# Side-chain swaps in a minibinder for an acylglycerol kinase family protein

Our target is an acylglycerol kinase family protein from Lactobacillales.

Target sequence: MKKALLVVNPSSGGEQAQEYEKLAHQKLTTMFDEVVVLHTKKSGDAKNFTREAAVDRYHSVFVMGGDGTVNEGINGIAEQAHRPNFGFIPLGTVND

Starting binder: DEEVEELLEFLEEQEEEIVVVRFPLPGGMEYILLINPKEYSRKELRRIVRQFLKLIRKELKRR

In silico complex, binder last:
Amino acid sequence: MKKALLVVNPSSGGEQAQEYEKLAHQKLTTMFDEVVVLHTKKSGDAKNFTREAAVDRYHSVFVMGGDGTVNEGINGIAEQAHRPNFGFIPLGTVND
Amino acid sequence: DEEVEELLEFLEEQEEEIVVVRFPLPGGMEYILLINPKEYSRKELRRIVRQFLKLIRKELKRR
């Protein structure tokens, strides 16, 4: 009954990022009964995805991406009566 | 800054490929960091830890 959403912004991606997504997904399947993976395609997607997960009463939402994607994910659950746990998964280089 | 260094040391001590850090918040939810510390330099880990703690501090200021 524990369901998690994993939101991934693939724009960060090289081959190493795809492998990291696989490892993160595998870890989440050890923690939750079901894991749904969605990839963002445009600005606003992460917010909409996490909002819908909150409405559907997901246990947790995880966001894999940069600062903007993470902030969108937080904003999607912030106003919801039933707030899932929020996970941050850094993706790719954390350079400046 | 001491919180950053404490979490950084914790992450560096872990041998697991994926480490899960949970931070409970008021209202019964948690913020979670999920990370492979071995993929990052110490400098990169510090930036990630600062980002995570900044998100938590921002959430604690919300009402």

Every structure and binding effect we discuss is a computational prediction, not a measurement.

## Trial 1: Glu44→Leu

With Glu44→Leu, this binder is predicted to grip the target about the same. The glutamate, in the binder's second helix, only grazes the target's Val94 and Asn95. Leucine likewise just brushes Val94 and Asp96, so it seems to find little surface to bury. We keep the starting design.

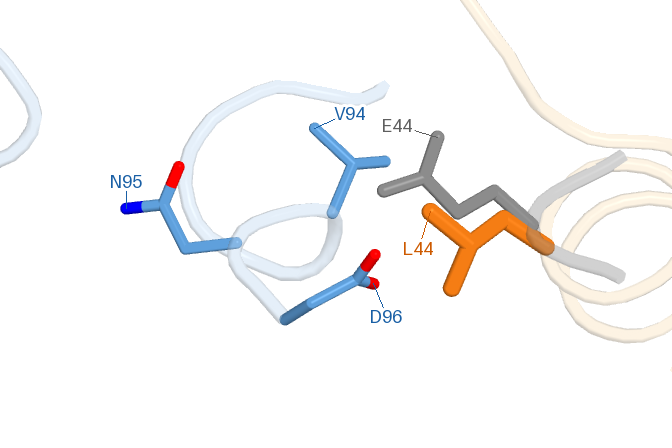
Here is Glu44→Leu, with the old side chain in gray, the new one in orange, and the target's Val94, Asn95 and Asp96 in blue. The close-ups each come from a single predicted structure, whose polar contacts are dashed; only those that persist from model to model count as bonds in the text.

## Trial 2: Glu44→Ile

The Glu44→Ile variant shows essentially unchanged predicted binding. Isoleucine trades glutamate's glancing contacts for an equally faint one with the target's Thr93. Elsewhere, binder Tyr31 settles against target Ile74, to no apparent benefit. Glu44 stays.

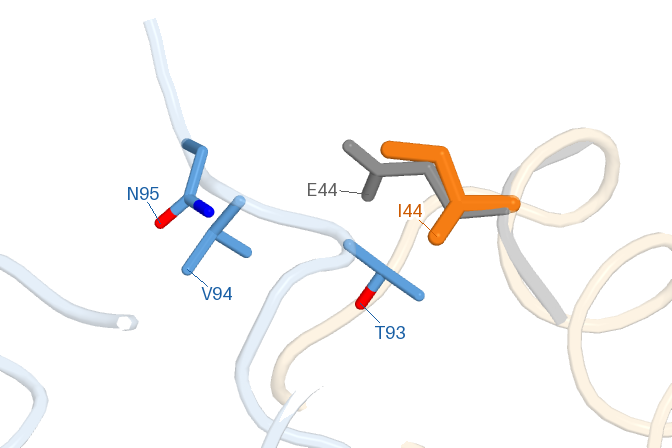
Glu44→Ile appears beside the target's Thr93, Val94 and Asn95.

## Trial 3: Leu34→Thr

After Leu34→Thr, the binder is expected to bind more loosely. Leucine, on the binder's second strand, nestles among the target's Ala24, Leu28, Phe62 and Ile89. Threonine preserves the backbone hydrogen bond to target Phe88, but of that cluster it reaches only Ile89. Binder Glu17 also leaves target Leu23. Threonine is probably too short and polar for this hydrophobic pocket, so we keep leucine.

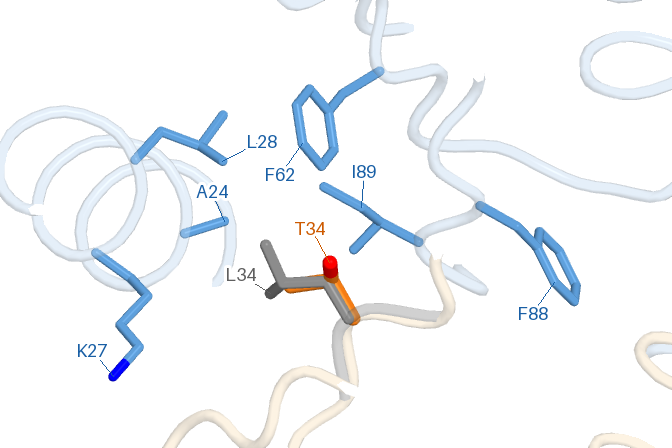
We see Leu34→Thr among the target's Ala24, Leu28, Phe62, Phe88 and Ile89.

## Trial 4: Ile18→Leu

What happens to predicted binding with Ile18→Leu is that it stays put. Isoleucine, in a binder loop, rests on the target's Lys27, and leucine extends that contact to Tyr20 and Leu23. Meanwhile, binder Leu34 loses its packing against target Phe62, which may offset the gain. We leave this swap behind.

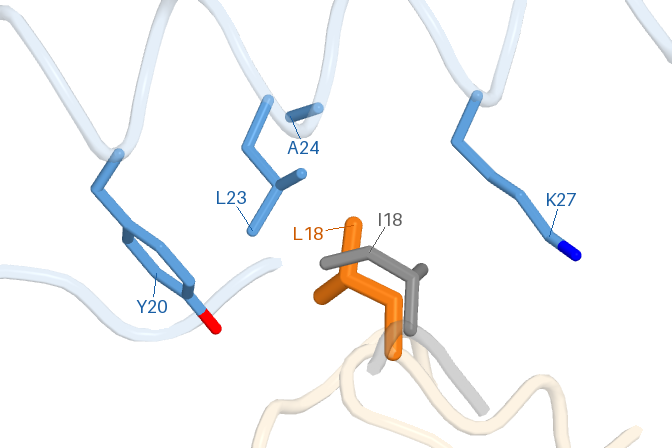
Ile18→Leu is shown with the target's Tyr20, Leu23, Ala24 and Lys27.

## Trial 5: Ile35→Val

With Ile35→Val, the modelled grip is about the same. On the binder's second strand, isoleucine skims the target's Tyr20 and Pro90, while the smaller valine sits against Pro90. Both are branched, hydrophobic residues that suit a strand, which may be why either serves. Ile35 remains.

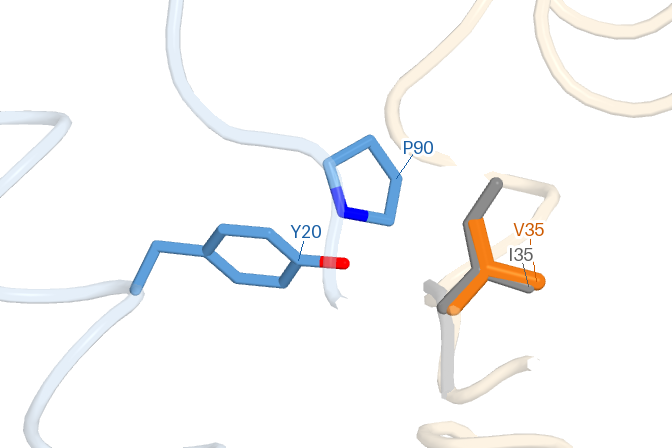
Here is Ile35→Val near the target's Tyr20 and Pro90.

## Trial 6: Arg47→Gln

The Arg47→Gln variant shows much the same computed binding. From the binder's second helix, arginine makes only light contact with the target's Val94 and Asn95, and glutamine with Val94 alone. The positive charge seems to contribute little in this design, and we retain Arg47.

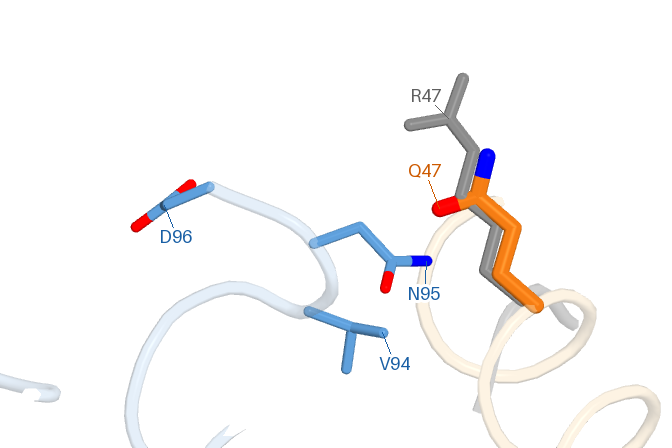
Arg47→Gln is drawn with the target's Val94, Asn95 and Asp96.

## Trial 7: Glu17→Asp

After Glu17→Asp, the binder is predicted to bind as before. This loop glutamate leans on the target's Leu23, while aspartate, one carbon shorter, finds no lasting partner on the target. That contact looks dispensable on its own. The starting design is still the best design so far.

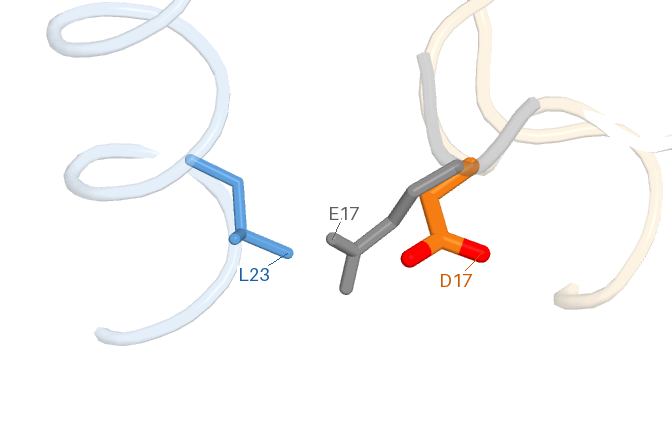
We see Glu17→Asp with the target's Leu23.

## Trial 8: Leu34→Asp

With Leu34→Asp, predicted binding goes down sharply. The variant has no reliable modelled placement on the target, so we cannot describe its contacts. Recall, though, that leucine sits among the target's Ala24, Leu28, Phe62 and Ile89. Aspartate would presumably give up that packing and pay to bury a charge as well, which fits its faring worse than threonine. We keep Leu34.

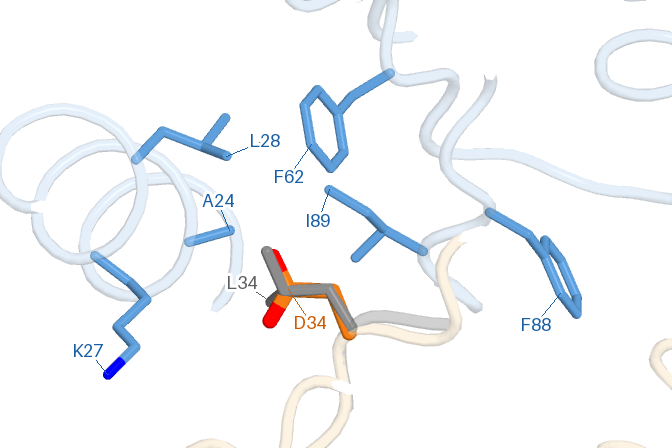
The Leu34→Asp variant is laid onto the earlier design's pose, among the target's Ala24, Leu28, Phe62, Phe88 and Ile89.

## Trial 9: Gln51→Lys

With Gln51→Lys, this binder is predicted to grip the target better. Glutamine, in the binder's second helix, hydrogen-bonds to the target's Asp67 and lies against Phe88. Lysine keeps the Phe88 contact and forms a salt bridge with Asp67. The gain plausibly comes from adding a complementary charge while still offering a hydrocarbon stem for packing. We carry Lys51 forward in the best design so far.

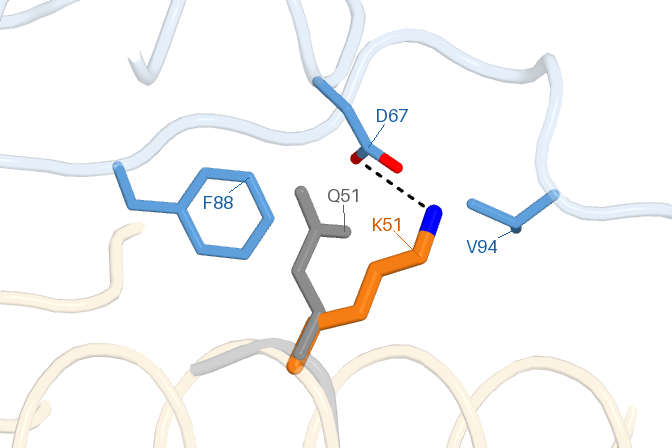
Gln51→Lys appears with the target's Asp67, Phe88 and Val94.

## Trial 10: Met29→Arg

The Met29→Arg variant shows about the same predicted binding. Methionine, on the binder's second strand, brushes the target's Ile77 and the stretch from Arg83 to Phe86. Arginine presses against Arg83, bringing like charges together. Elsewhere, binder Ile18 meets target Tyr20 and binder Arg62 meets target Ala78, while binder Glu30 loses its packing against target Asn85. These changes may cancel, and Met29 stays.

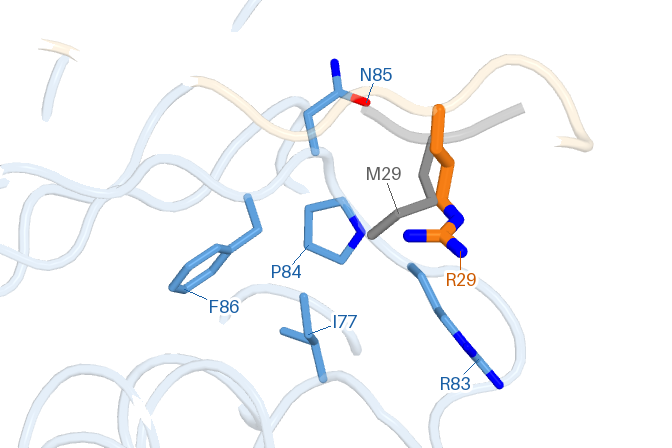
Here is Met29→Arg beside the target's Ile77, Arg83, Pro84, Asn85 and Phe86.

## Trial 11: Ile18→Val

After Ile18→Val, the binder is expected to bind as before. In the best design so far, isoleucine touches the target's Leu23 and Lys27, and the shorter valine keeps only Lys27. Binder Tyr40 gains contact with target Gly92 and a hydrogen bond to the backbone of target Leu91, and binder Lys51 adds a salt bridge to target Asp96. Notice that new contacts need not improve a prediction. We keep Ile18.

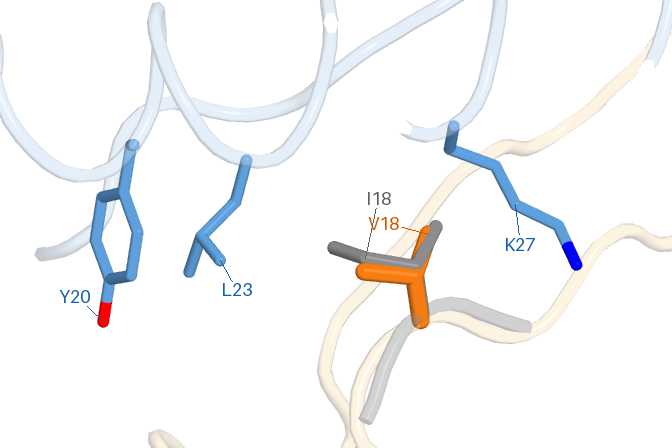
Ile18→Val is shown with the target's Tyr20, Leu23 and Lys27.

## Trial 12: Leu33→Glu

What happens to computed binding with Leu33→Glu is that it drops steeply. Leucine, on the binder's second strand, lies against the target's Phe88 and Pro90, whereas glutamate hardly reaches Phe88. Binder Tyr31 picks up contact with that ring, but binder Ile35 leaves target Pro90, and binder Glu59 loses its salt bridge to target Arg83. A charge on this nonpolar patch seems to unsettle the wider interface, so Leu33 stays.

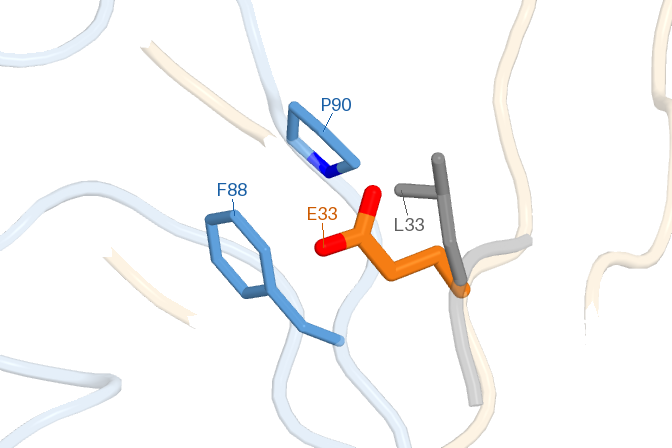
We see Leu33→Glu next to the target's Phe88 and Pro90.

## Trial 13: Leu55→Gln

With Leu55→Gln, the predicted grip improves. Leucine, in the binder's second helix, contacts the target's Val70 and Ile74. Glutamine gives up Val70, keeps Ile74, adds Phe88 and hydrogen-bonds to Asn71. This part of the target mixes polar and nonpolar groups, and glutamine appears to satisfy both.

Other shifts may matter too: binder Arg47 forms a salt bridge with target Asp96, and binder Tyr31 takes over from binder Leu33 against target Phe88. Gln55 joins Lys51 in the best design so far.

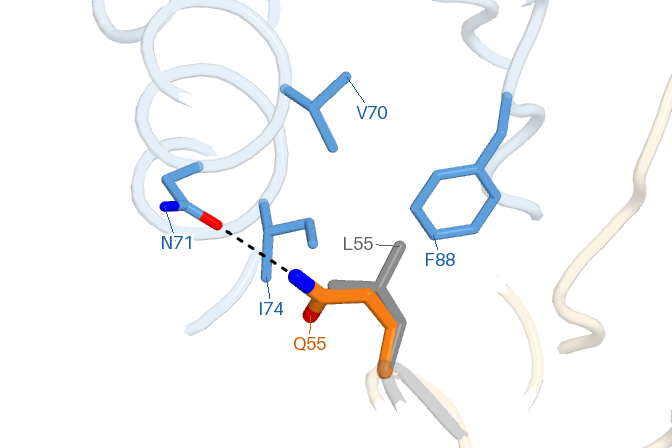
Leu55→Gln is drawn with the target's Val70, Asn71, Ile74 and Phe88.

## Trial 14: Tyr31→Met

The Tyr31→Met variant shows poorer predicted binding. From the binder's second strand, tyrosine spans the target's Phe86 and Phe88. Methionine holds only Phe86, and binder Gln55 loses its hydrogen bond to target Asn71. New contacts from binder Met29 to target Arg83, and from binder Arg62 to the backbone of target Ala78, do not compensate. The broad aromatic ring probably fits best here and may help position Gln55. We keep Tyr31.

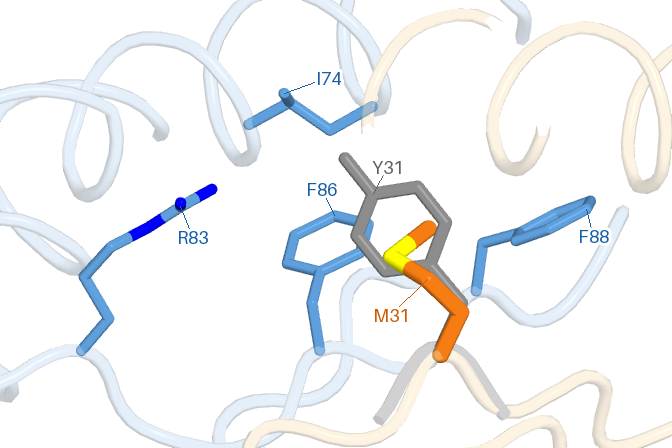
Here is Tyr31→Met among the target's Ile74, Arg83, Phe86 and Phe88.

## Trial 15: Met29→Arg

After Met29→Arg, now with Gln55 in place, the binder is expected to bind more loosely. Arginine again replaces methionine's faint contacts with a close approach to the target's positive Arg83. Binder Ile18 gains target Tyr20, and binder Glu17 loses target Leu23. Repulsion is a tempting explanation, but the same pairing is tolerated in trial 10, so the contacts do not clearly explain the difference. Met29 remains.

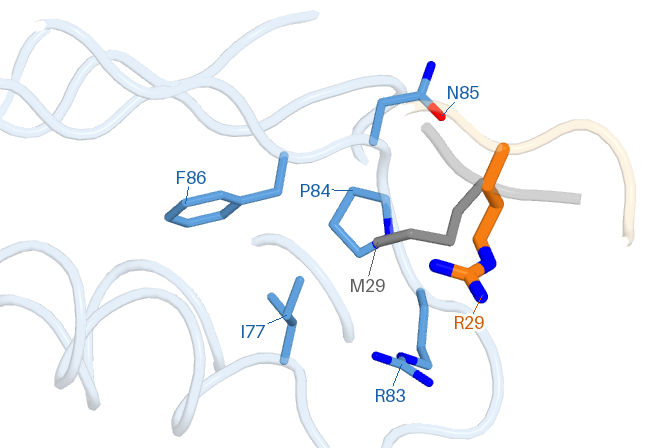
Met29→Arg appears with the target's Ile77, Arg83, Pro84, Asn85 and Phe86.

## Trial 16: Glu39→Lys

With Glu39→Lys, predicted binding stays put. Neither side chain makes a lasting contact with the target from this binder loop, which probably explains why reversing the charge matters so little. We keep Glu39.

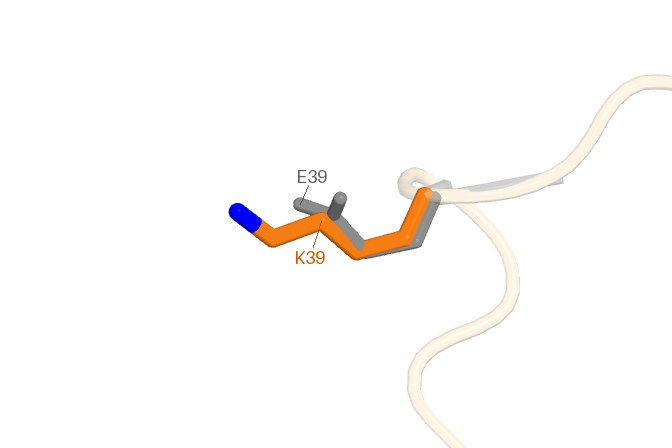
We see Glu39→Lys, with no target residue close enough to draw.

## Gln51→Lys + Leu55→Gln

The best design overall carries Gln51→Lys + Leu55→Gln. It is predicted to bind better than the starting design, and its interface is modelled with confidence.

Final binder: DEEVEELLEFLEEQEEEIVVVRFPLPGGMEYILLINPKEYSRKELRRIVRKFLKQIRKELKRR

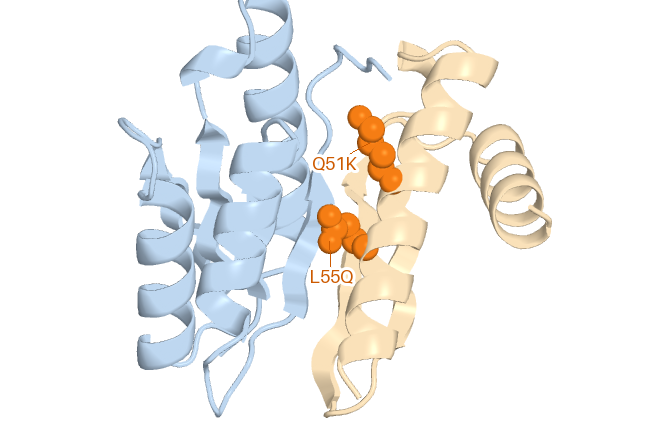
Here is the whole final complex, with the target in pale blue, the binder in pale orange, and the side chains from Gln51→Lys + Leu55→Gln as orange spheres.

So what does this target want from a binder? The predictions favor a strand whose backbone, at binder Glu30, Ile32 and Leu34, pairs with the target's Phe86 and Phe88. Along that strand, they favor an aromatic ring at position 31 and hydrophobic side chains at 33 and 34, where leucine beats every alternative tried.

On the binder's second helix, they favor long side chains with well-matched polar tips: lysine at 51 for the target's Asp67, and glutamine at 55 for its Asn71. Binder Phe52 against target Phe88, and binder Glu59 paired with target Arg83, also belong to the modelled interface, though neither is tested by a swap. The swaps tried at binder positions 17, 18, 35, 39, 44 and 47 make little predicted difference.

Above all, the predictions argue against an acidic residue at binder position 33 or 34. They also disfavor a small polar residue at 34, methionine in place of the ring at 31 and, once Gln55 is present, arginine at 29 beside the target's Arg83.